Questions and answers on a minibinder for a MobA-like NTP transferase domain

The target is a MobA-like NTP transferase domain-containing protein from Propionibacteriales, and the sequence shown may be only one domain of it. Enzymes of this broad family typically transfer nucleotides onto small molecules.

Target sequence: MPSAEEGHGVDGLAVIVLAGGESRRFGSDKLVAYLDTRTLLEHALDGIPADTPIAVVGPERPLSRAVTFLREDPPGGGPAAGLVAGLQWALGRHASVIATLPGDAPAGGRAALQLVRALTANPDQRSPSVDGERGVATDPEAVVAVDAEGREQVLQLALRPNVAEALIELAGPGAGHGESVRRLLHRLPRSPRQVELSADLTSDIDTTAQLRARG

The binder is a minibinder of 66 residues, and the first running best is this one.

Starting binder sequence: GVTVLRRYRLAPNIYADLFRDPDTGREFLLPYERDPDDPDSPIDPLGDYDAMREAVAEVRRIIAEQ

Predicted structure:
Amino acid sequence: MPSAEEGHGVDGLAVIVLAGGESRRFGSDKLVAYLDTRTLLEHALDGIPADTPIAVVGPERPLSRAVTFLREDPPGGGPAAGLVAGLQWALGRHASVIATLPGDAPAGGRAALQLVRALTANPDQRSPSVDGERGVATDPEAVVAVDAEGREQVLQLALRPNVAEALIELAGPGAGHGESVRRLLHRLPRSPRQVELSADLTSDIDTTAQLRARG
Amino acid sequence: GVTVLRRYRLAPNIYADLFRDPDTGREFLLPYERDPDDPDSPIDPLGDYDAMREAVAEVRRIIAEQ
Repeated sequence: MPSAEEGHGVDGLAVIVLAGGESRRFGSDKLVAYLDTRTLLEHALDGIPADTPIAVVGPERPLSRAVTFLREDPPGGGPAAGLVAGLQWALGRHASVIATLPGDAPAGGRAALQLVRALTANPDQRSPSVDGERGVATDPEAVVAVDAEGREQVLQLALRPNVAEALIELAGPGAGHGESVRRLLHRLPRSPRQVELSADLTSDIDTTAQLRARG
Repeated sequence: GVTVLRRYRLAPNIYADLFRDPDTGREFLLPYERDPDDPDSPIDPLGDYDAMREAVAEVRRIIAEQ
């Protein structure tokens, strides 16, 4: 665990990129189209430390860094099924913190790190006395991004392993196929804490000039 | 839907399409290989990675000179 040094990654962090969709608008995969000089998917990975394990849940695509590609089985189960597959991967490697992002968010990796910091900086957000009255389950820890309008970005999460286990359990034997991520999150015993991202992470990067200014 | 704003031909079999995503306003380049003698052939945007990146870089140079 990094204690006092800045710039270190978070020990035990695993990152899940939800990348199962294809755009039908031009019959091709937007995640391999180039925004400026890098693909949209490559932009989404920016800011994630080089040592951090990443699973991309979706078809294989060329990338300049090592990742694990995986799919829900059978493929095409939707974002909740992709999330469940990614969570299973992260738990299987004994991650202690798990972050998620959609593959089409160019600021997604940087946002994920802000969410991880929000999750890990506030241990007293757990209130065992309040949550212990709801049965034997401990109070899960999770955060979800909100945009400037207060809307939950349900694919942008940071969570502890017990929340990952709870989500997999709630998804049931169908493993999330055809399920809504929003609905699964709302079934958790305790809703994820909402985190407003920094303004430069909540705006869409919708021009090449904006990307150059950031990078 | 999506409209190709301009198509660049960088080599006999290498193209790049400029398009705009109507939902976000973002402009993208999709580089791809295609058989120049068969206009109905499928595009291959997952061709040689370095060749695709070079195609995008060349289009960016062309755009910047305008």

The site on the target is mixed. Phe26, Ala33, Tyr34, Leu35 and Leu40 offer greasy and aromatic surface, Arg25 and Lys30 bring positive charge, and Glu42, Asp104, Asp204 and Asp206 bring negative charge. The starting binder meets it with strand 3, helix 1 and nearby loops. The structures and the binding outcomes below are all computed by a model; none has been measured in a laboratory.

1. Q: The binder's Pro31, on strand 3, lies against the target's Tyr34. Say what P31V does to the interaction with the target.
A: It is predicted to loosen the interaction severely, so the starting design remains the running best. The model no longer places the binder with confidence, which leaves no new contacts to read. Valine is also greasy, but it lacks proline's rigid ring, and that ring probably suits Tyr34 better.

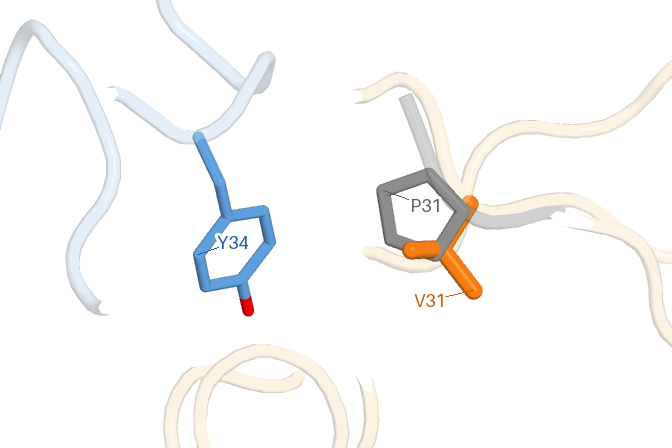
Close-up of P31V, laid onto the earlier design's pose, with the old side chain in gray, the new one in orange and the target's Tyr34 in blue. Only one of the repeated predictions is pictured each time, with dashes for its possible hydrogen bonds; the text counts only contacts that most of the models share.

2. Q: Phe28, also on strand 3, sits among the target's Lys30, Ala33, Leu35 and Leu40. Is F28M an upgrade over the running best for binding?
A: Yes, it is a predicted upgrade, and this variant becomes the running best. Met28 keeps Ala33 and Leu40 and adds Tyr34, while letting go of Lys30 and Leu35. Elsewhere, the binder's Asp23 gains a salt bridge with Lys30 and Pro45 reaches Val32, but Arg26 loses its salt bridge with Asp204 and its contact with Asp206. A likely reason is that methionine's slim, flexible chain fits this greasy pocket better than a bulky ring.

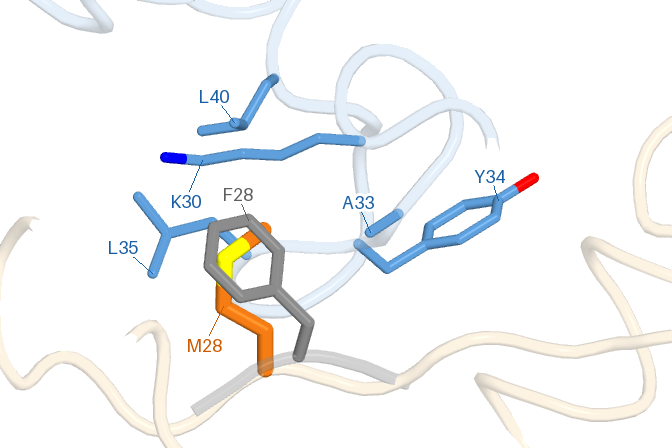
Close-up of F28M with the target's Lys30, Ala33, Tyr34, Leu35 and Leu40.

3. Q: Thr24 is in a loop of the binder and has no steady contact with the target. Does T24K sacrifice binding strength?
A: Yes, a large amount of predicted strength is sacrificed, and the running best stays in place. The model finds no dependable placement for this variant. Since Thr24 touches nothing steadily, the contacts do not explain the size of the drop.

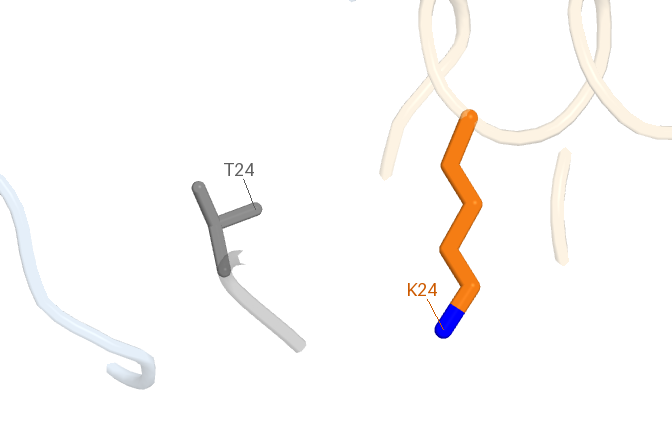
Close-up of T24K, laid onto the earlier design's pose, with no target residue close enough to be drawn.

4. Q: Met28 now rests against the target's Ala33, Tyr34 and Leu40. Can you please tell me, is the M28V variant better, worse, or the same as the running best for binding the target?
A: Much worse, by prediction, so Met28 is kept. Val28 still meets Ala33 and Tyr34 and picks up Leu35, but it loses Leu40. Phe19 also leaves Ala33, and Asp23 comes close to the target's Asp104, a like charge. Valine is probably too short to fill the pocket as far as Leu40, which both phenylalanine and methionine reach.

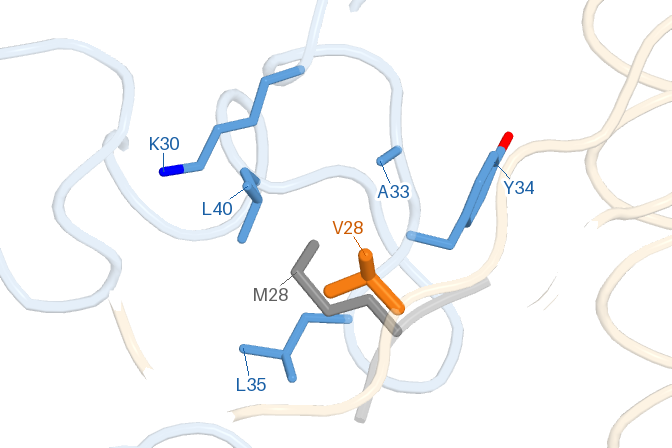
Close-up of M28V with the target's Lys30, Ala33, Tyr34, Leu35 and Leu40.

5. Q: Three mutations arrive together. Asp21, on strand 2, forms a salt bridge with the target's Lys30; Ile43, in a loop, has no steady contact; Pro45, in the same loop, lies against Val32. Say what D21Y + I43V + P45G does to the interaction with the target.
A: It is predicted to loosen the interaction greatly, and the running best is unchanged. No confident placement emerges. Replacing the negative charge opposite Lys30 may be part of the trouble, but the three mutations cannot be separated here.

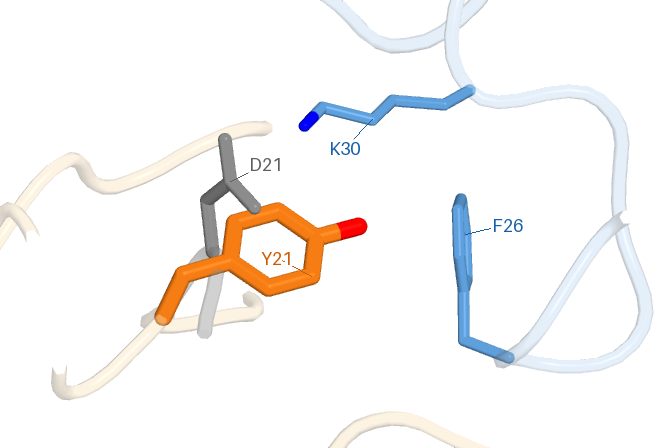
Close-up of D21Y, laid onto the earlier design's pose, with the target's Phe26 and Lys30.

6. Q: Arg26, on strand 3, lies along the target's Leu35 and hydrogen-bonds to Thr207. Is R26Y an upgrade over the running best for binding?
A: No, it is a sideways move in the predictions, and the running best is retained. Tyr26 keeps the contact with Leu35 and exchanges Thr207 for Ala209. Both side chains are long enough to cover Leu35, which may be why the swap costs so little.

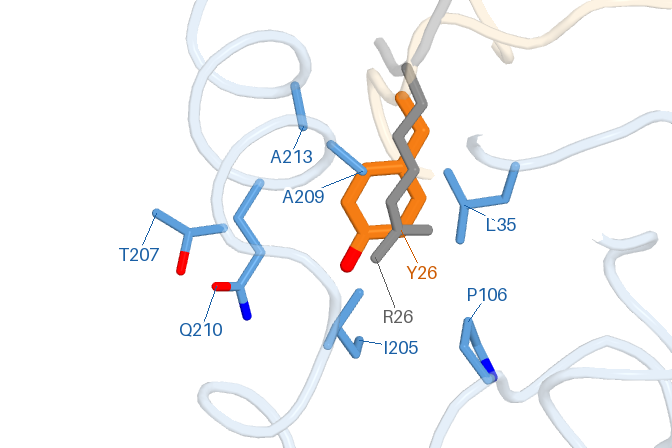
Close-up of R26Y with the target's Leu35, Pro106, Ile205, Thr207, Ala209, Gln210 and Ala213.

7. Q: Pro31 still lies against the target's Tyr34, and this time a polar side chain is tried. Does P31Q sacrifice binding strength?
A: Yes, the predicted loss is large, and proline stays. As with valine at this position, the model cannot settle on a pose. Glutamine is flexible and polar where proline is rigid and greasy, so it probably makes a poorer partner for the tyrosine ring.

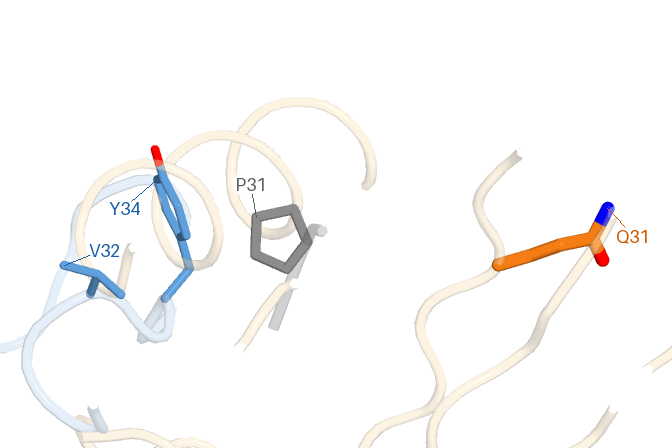
Close-up of P31Q, laid onto the earlier design's pose, with the target's Val32 and Tyr34.

8. Q: Asp23, in a loop, forms salt bridges with two of the target's positive residues, Arg25 and Lys30. Can you please tell me, is the D23Y variant better, worse, or the same as the running best for binding the target?
A: Worse, the model predicts, and Asp23 is kept. Tyr23 lies against Arg25 and Phe26, so it does find a surface, but both salt bridges are gone. Contact with a neutral ring probably does not repay the lost negative charge.

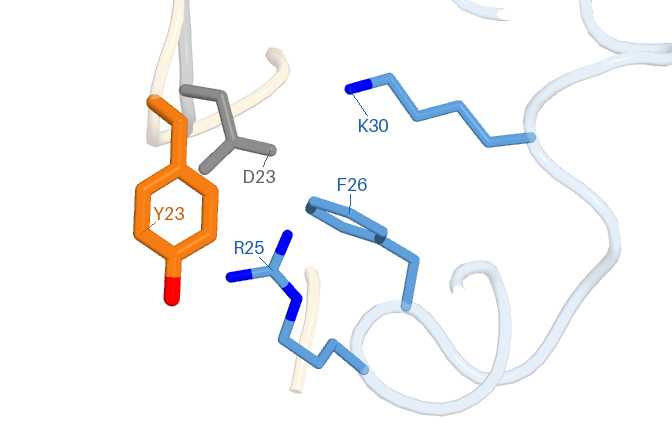
Close-up of D23Y with the target's Arg25, Phe26 and Lys30.

9. Q: Arg53, on helix 1, has only a marginal contact with the target's Tyr34 in the running best. Say what R53M does to the interaction with the target.
A: It is predicted to loosen the interaction by a wide margin, so Arg53 remains. The model offers no trustworthy pose to inspect. Methionine removes a positive charge, which may matter near the target's Glu42, but so slight a contact does not account for so large a loss.

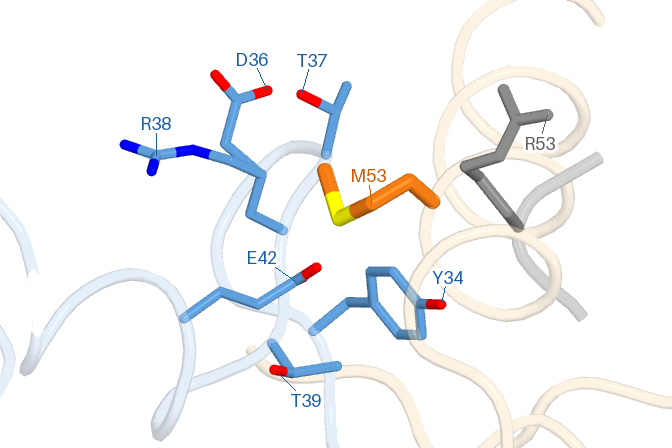
Close-up of R53M, laid onto the earlier design's pose, with the target's Tyr34, Asp36, Thr37, Arg38, Thr39 and Glu42.

10. Q: Asp23 still bridges the target's Arg25 and Lys30. Asparagine is nearly the same size but carries no charge. Is D23N an upgrade over the running best for binding?
A: No, it is a predicted downgrade, and the aspartate is retained. Asn23 makes only faint contact with Lys30 and Ile205. The binder's Arg26 gains a salt bridge with Asp204, yet the variant still ranks lower. Because the shape hardly changes, the lost charge is the likeliest cause, which also fits the tyrosine result.

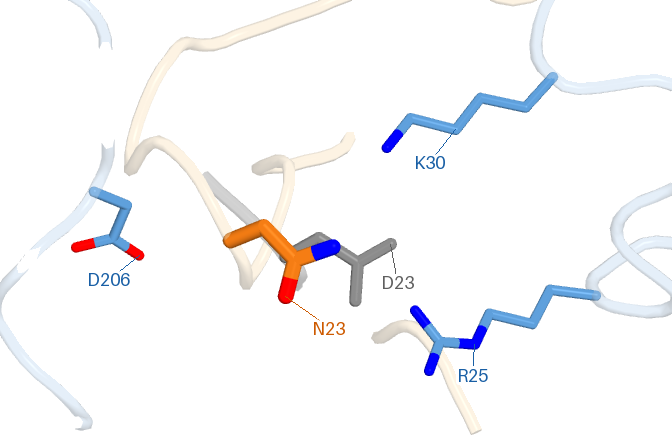
Close-up of D23N with the target's Arg25, Lys30 and Asp206.

11. Q: Arg60, on helix 1, lies against the target's Asp36, and its side chain hydrogen-bonds to that residue's backbone. Does R60L sacrifice binding strength?
A: No, predicted strength improves, and this variant becomes the running best. Leu60 gives up the hydrogen bond but rests against both Asp36 and Thr37. A compact, greasy side chain may simply pack better here than a long charged one.

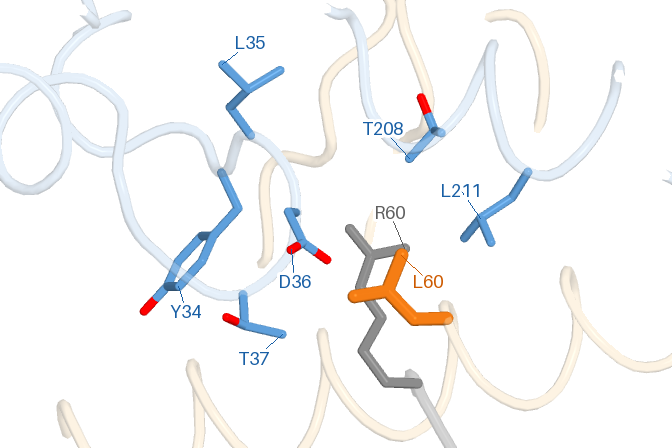
Close-up of R60L with the target's Tyr34, Leu35, Asp36, Thr37, Thr208 and Leu211.

12. Q: Another three mutations come as a set. Arg26 touches the target's Leu35, Pro106 and Asp206 and forms a salt bridge with Asp204; Met28 sits against Ala33, Tyr34 and Leu40; Ile62, on helix 1, has no steady contact. Can you please tell me, is the R26D + M28A + I62L variant better, worse, or the same as the running best for binding the target?
A: Far worse in the model's estimate, and the running best carries on. The pose is not confident. Asp26 would put a negative charge near Asp204 and Asp206, and Ala28 would leave much of its pocket empty; either could contribute, but the set does not show which.

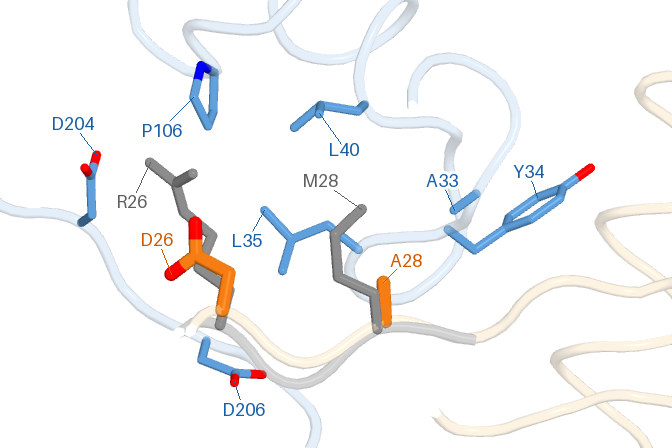
Close-up of R26D and M28A, laid onto the earlier design's pose, with the target's Ala33, Tyr34, Leu35, Leu40, Pro106, Asp204 and Asp206.

13. Q: Val2, in a loop, lies against the target's Phe26, while Ile43 in a loop and Val59 on helix 1 have no steady contact. Say what V2F + I43K + V59A does to the interaction with the target.
A: It is predicted to tighten the interaction, and this variant becomes the running best. Phe2 now covers Ser28 and Lys30, Lys43 rests on Gly27, and Ala59 still touches nothing steadily. Around them, Leu30 gains Gly27, and Pro45 and Met52 gain Phe26; in exchange, Phe19 loses Phe26, Asp23 loses its bridge to Arg25, and Leu46 loses Val32. The larger ring at position 2 may help by covering more surface, though credit belongs to the set.

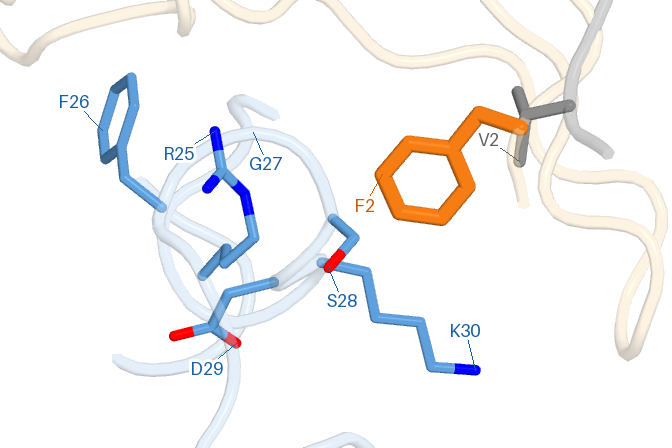
Close-up of V2F with the target's Arg25, Phe26, Gly27, Ser28, Asp29 and Lys30.

14. Q: Thr24 and Asp48 are both loop residues without steady contact with the target. Is T24S + D48S an upgrade over the running best for binding?
A: Yes, it is a predicted upgrade, and the variant becomes the running best. Neither serine gains a steady contact, so the interface does not explain the improvement, and the two mutations cannot be told apart.

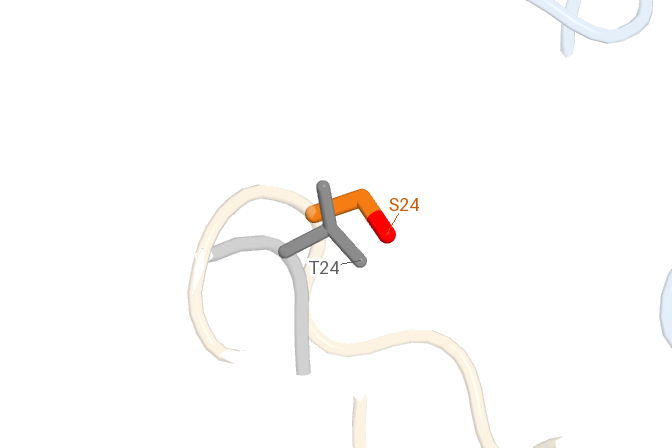
Close-up of T24S, with no target residue close enough to be drawn.

15. Q: Three contacting residues change at once. Arg26 lies against the target's Leu35 and Pro106; Leu30, on strand 3, against Phe26, Gly27, Val32 and Ala33; Met52, on helix 1, against Phe26 and Tyr34. Does R26K + L30V + M52F sacrifice binding strength?
A: Yes, heavily, according to the prediction, and the running best stands. The model loses its confident pose. Valine is smaller than leucine and may underfill the patch that Leu30 covers, but the blame cannot be divided among the three.

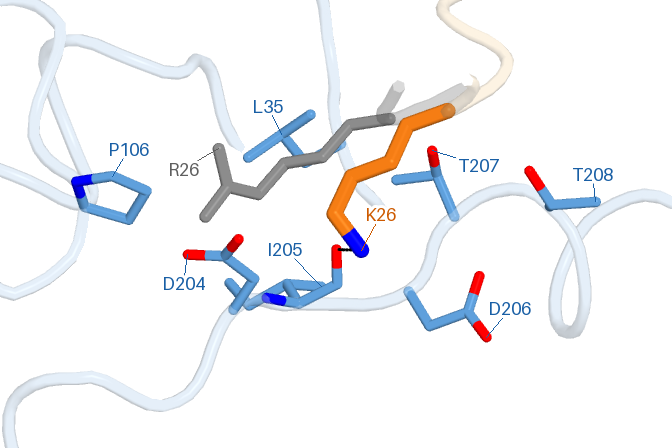
Close-up of R26K with the target's Leu35, Pro106, Asp204, Ile205, Asp206, Thr207 and Thr208.

16. Q: Arg26 is tested alone again, from its place against the target's Leu35 and Pro106. Can you please tell me, is the R26Q variant better, worse, or the same as the running best for binding the target?
A: About the same, by prediction, so arginine is kept. Gln26 holds on to Leu35 and trades Pro106 for Asp204. As with tyrosine, keeping Leu35 covered seems to be enough.

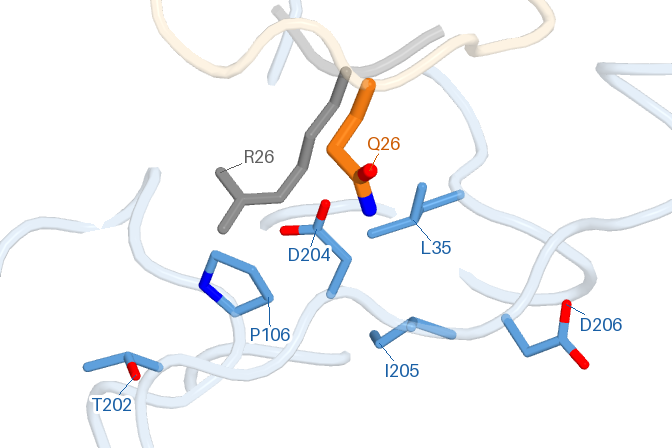
Close-up of R26Q with the target's Leu35, Pro106, Thr202, Asp204, Ile205 and Asp206.

17. Q: Asp44, in a loop, only grazes the target's Phe26. Say what D44V does to the interaction with the target.
A: Nothing notable; the interaction is predicted to hold, and the running best is not replaced. Val44 grazes Phe26 just as lightly, so there is little contact here for a side chain to change.

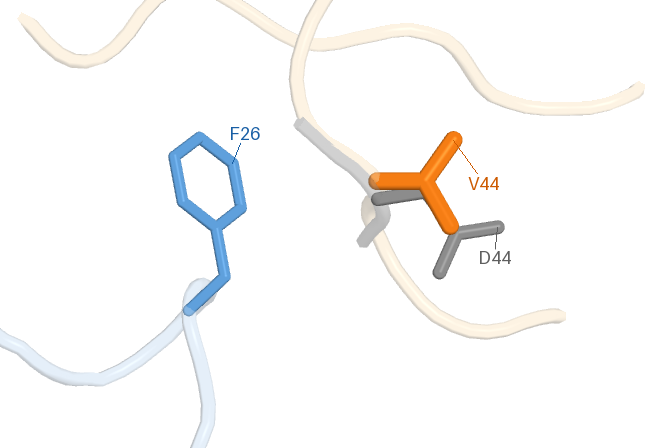
Close-up of D44V with the target's Phe26.

The overall best is therefore the T24S + D48S variant, which also carries F28M, R60L and V2F + I43K + V59A. It is predicted to bind far better than the starting design, with a confident interface.

Final binder sequence: GFTVLRRYRLAPNIYADLFRDPDSGREMLLPYERDPDDPDSPKDPLGSYDAMREAVAEALRIIAEQ

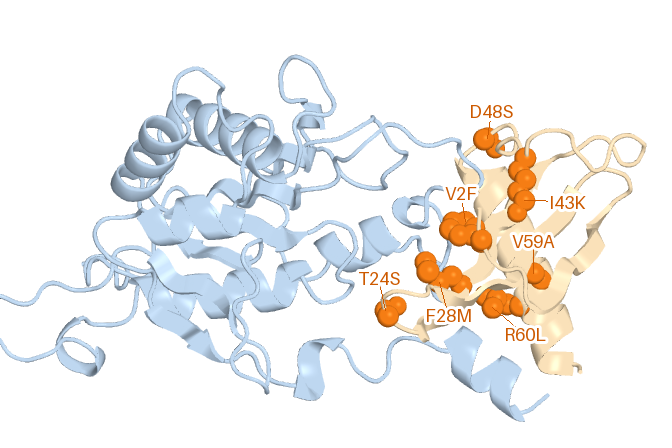
The whole final complex, with the target in pale blue, the binder in pale orange and the side chains that differ from the start as orange spheres.

Q: What does this target want from a binder?
A: The predictions favor a greasy strand 3 set against Ala33, Tyr34, Leu35 and Leu40. Position 28 wants a long, flexible, greasy side chain: methionine ranks above phenylalanine and far above valine. Position 31 wants proline against Tyr34, since valine and glutamine both fail badly in the model. Leu30 covers Phe26, Gly27, Val32 and Ala33 and looks worth keeping, though it was changed only within a group.

Near Lys30, the binder needs negative charge. Asp23 is the clearest case, as both neutral replacements rank worse. Asp21 also bridges Lys30 in the final design, but its own importance was never isolated. On helix 1, leucine is favored over arginine at position 60, beside Asp36, while Arg53 should stay, even though its contacts do not fully explain why. Phenylalanine at position 2 is promising against Gly27, Ser28, Asp29 and Lys30, with credit shared among three mutations.

Position 26 is forgiving: arginine, tyrosine and glutamine rank about alike, and all cover Leu35. Aspartate and lysine there appeared only in failing groups, so they remain doubtful rather than excluded. Position 44 seems indifferent to the one change tried. What the predictions advise against is shortening the side chain at 28, replacing Pro31, neutralizing Asp23, or putting lysine at 24. That last position is a reminder that a residue without steady contacts can still matter.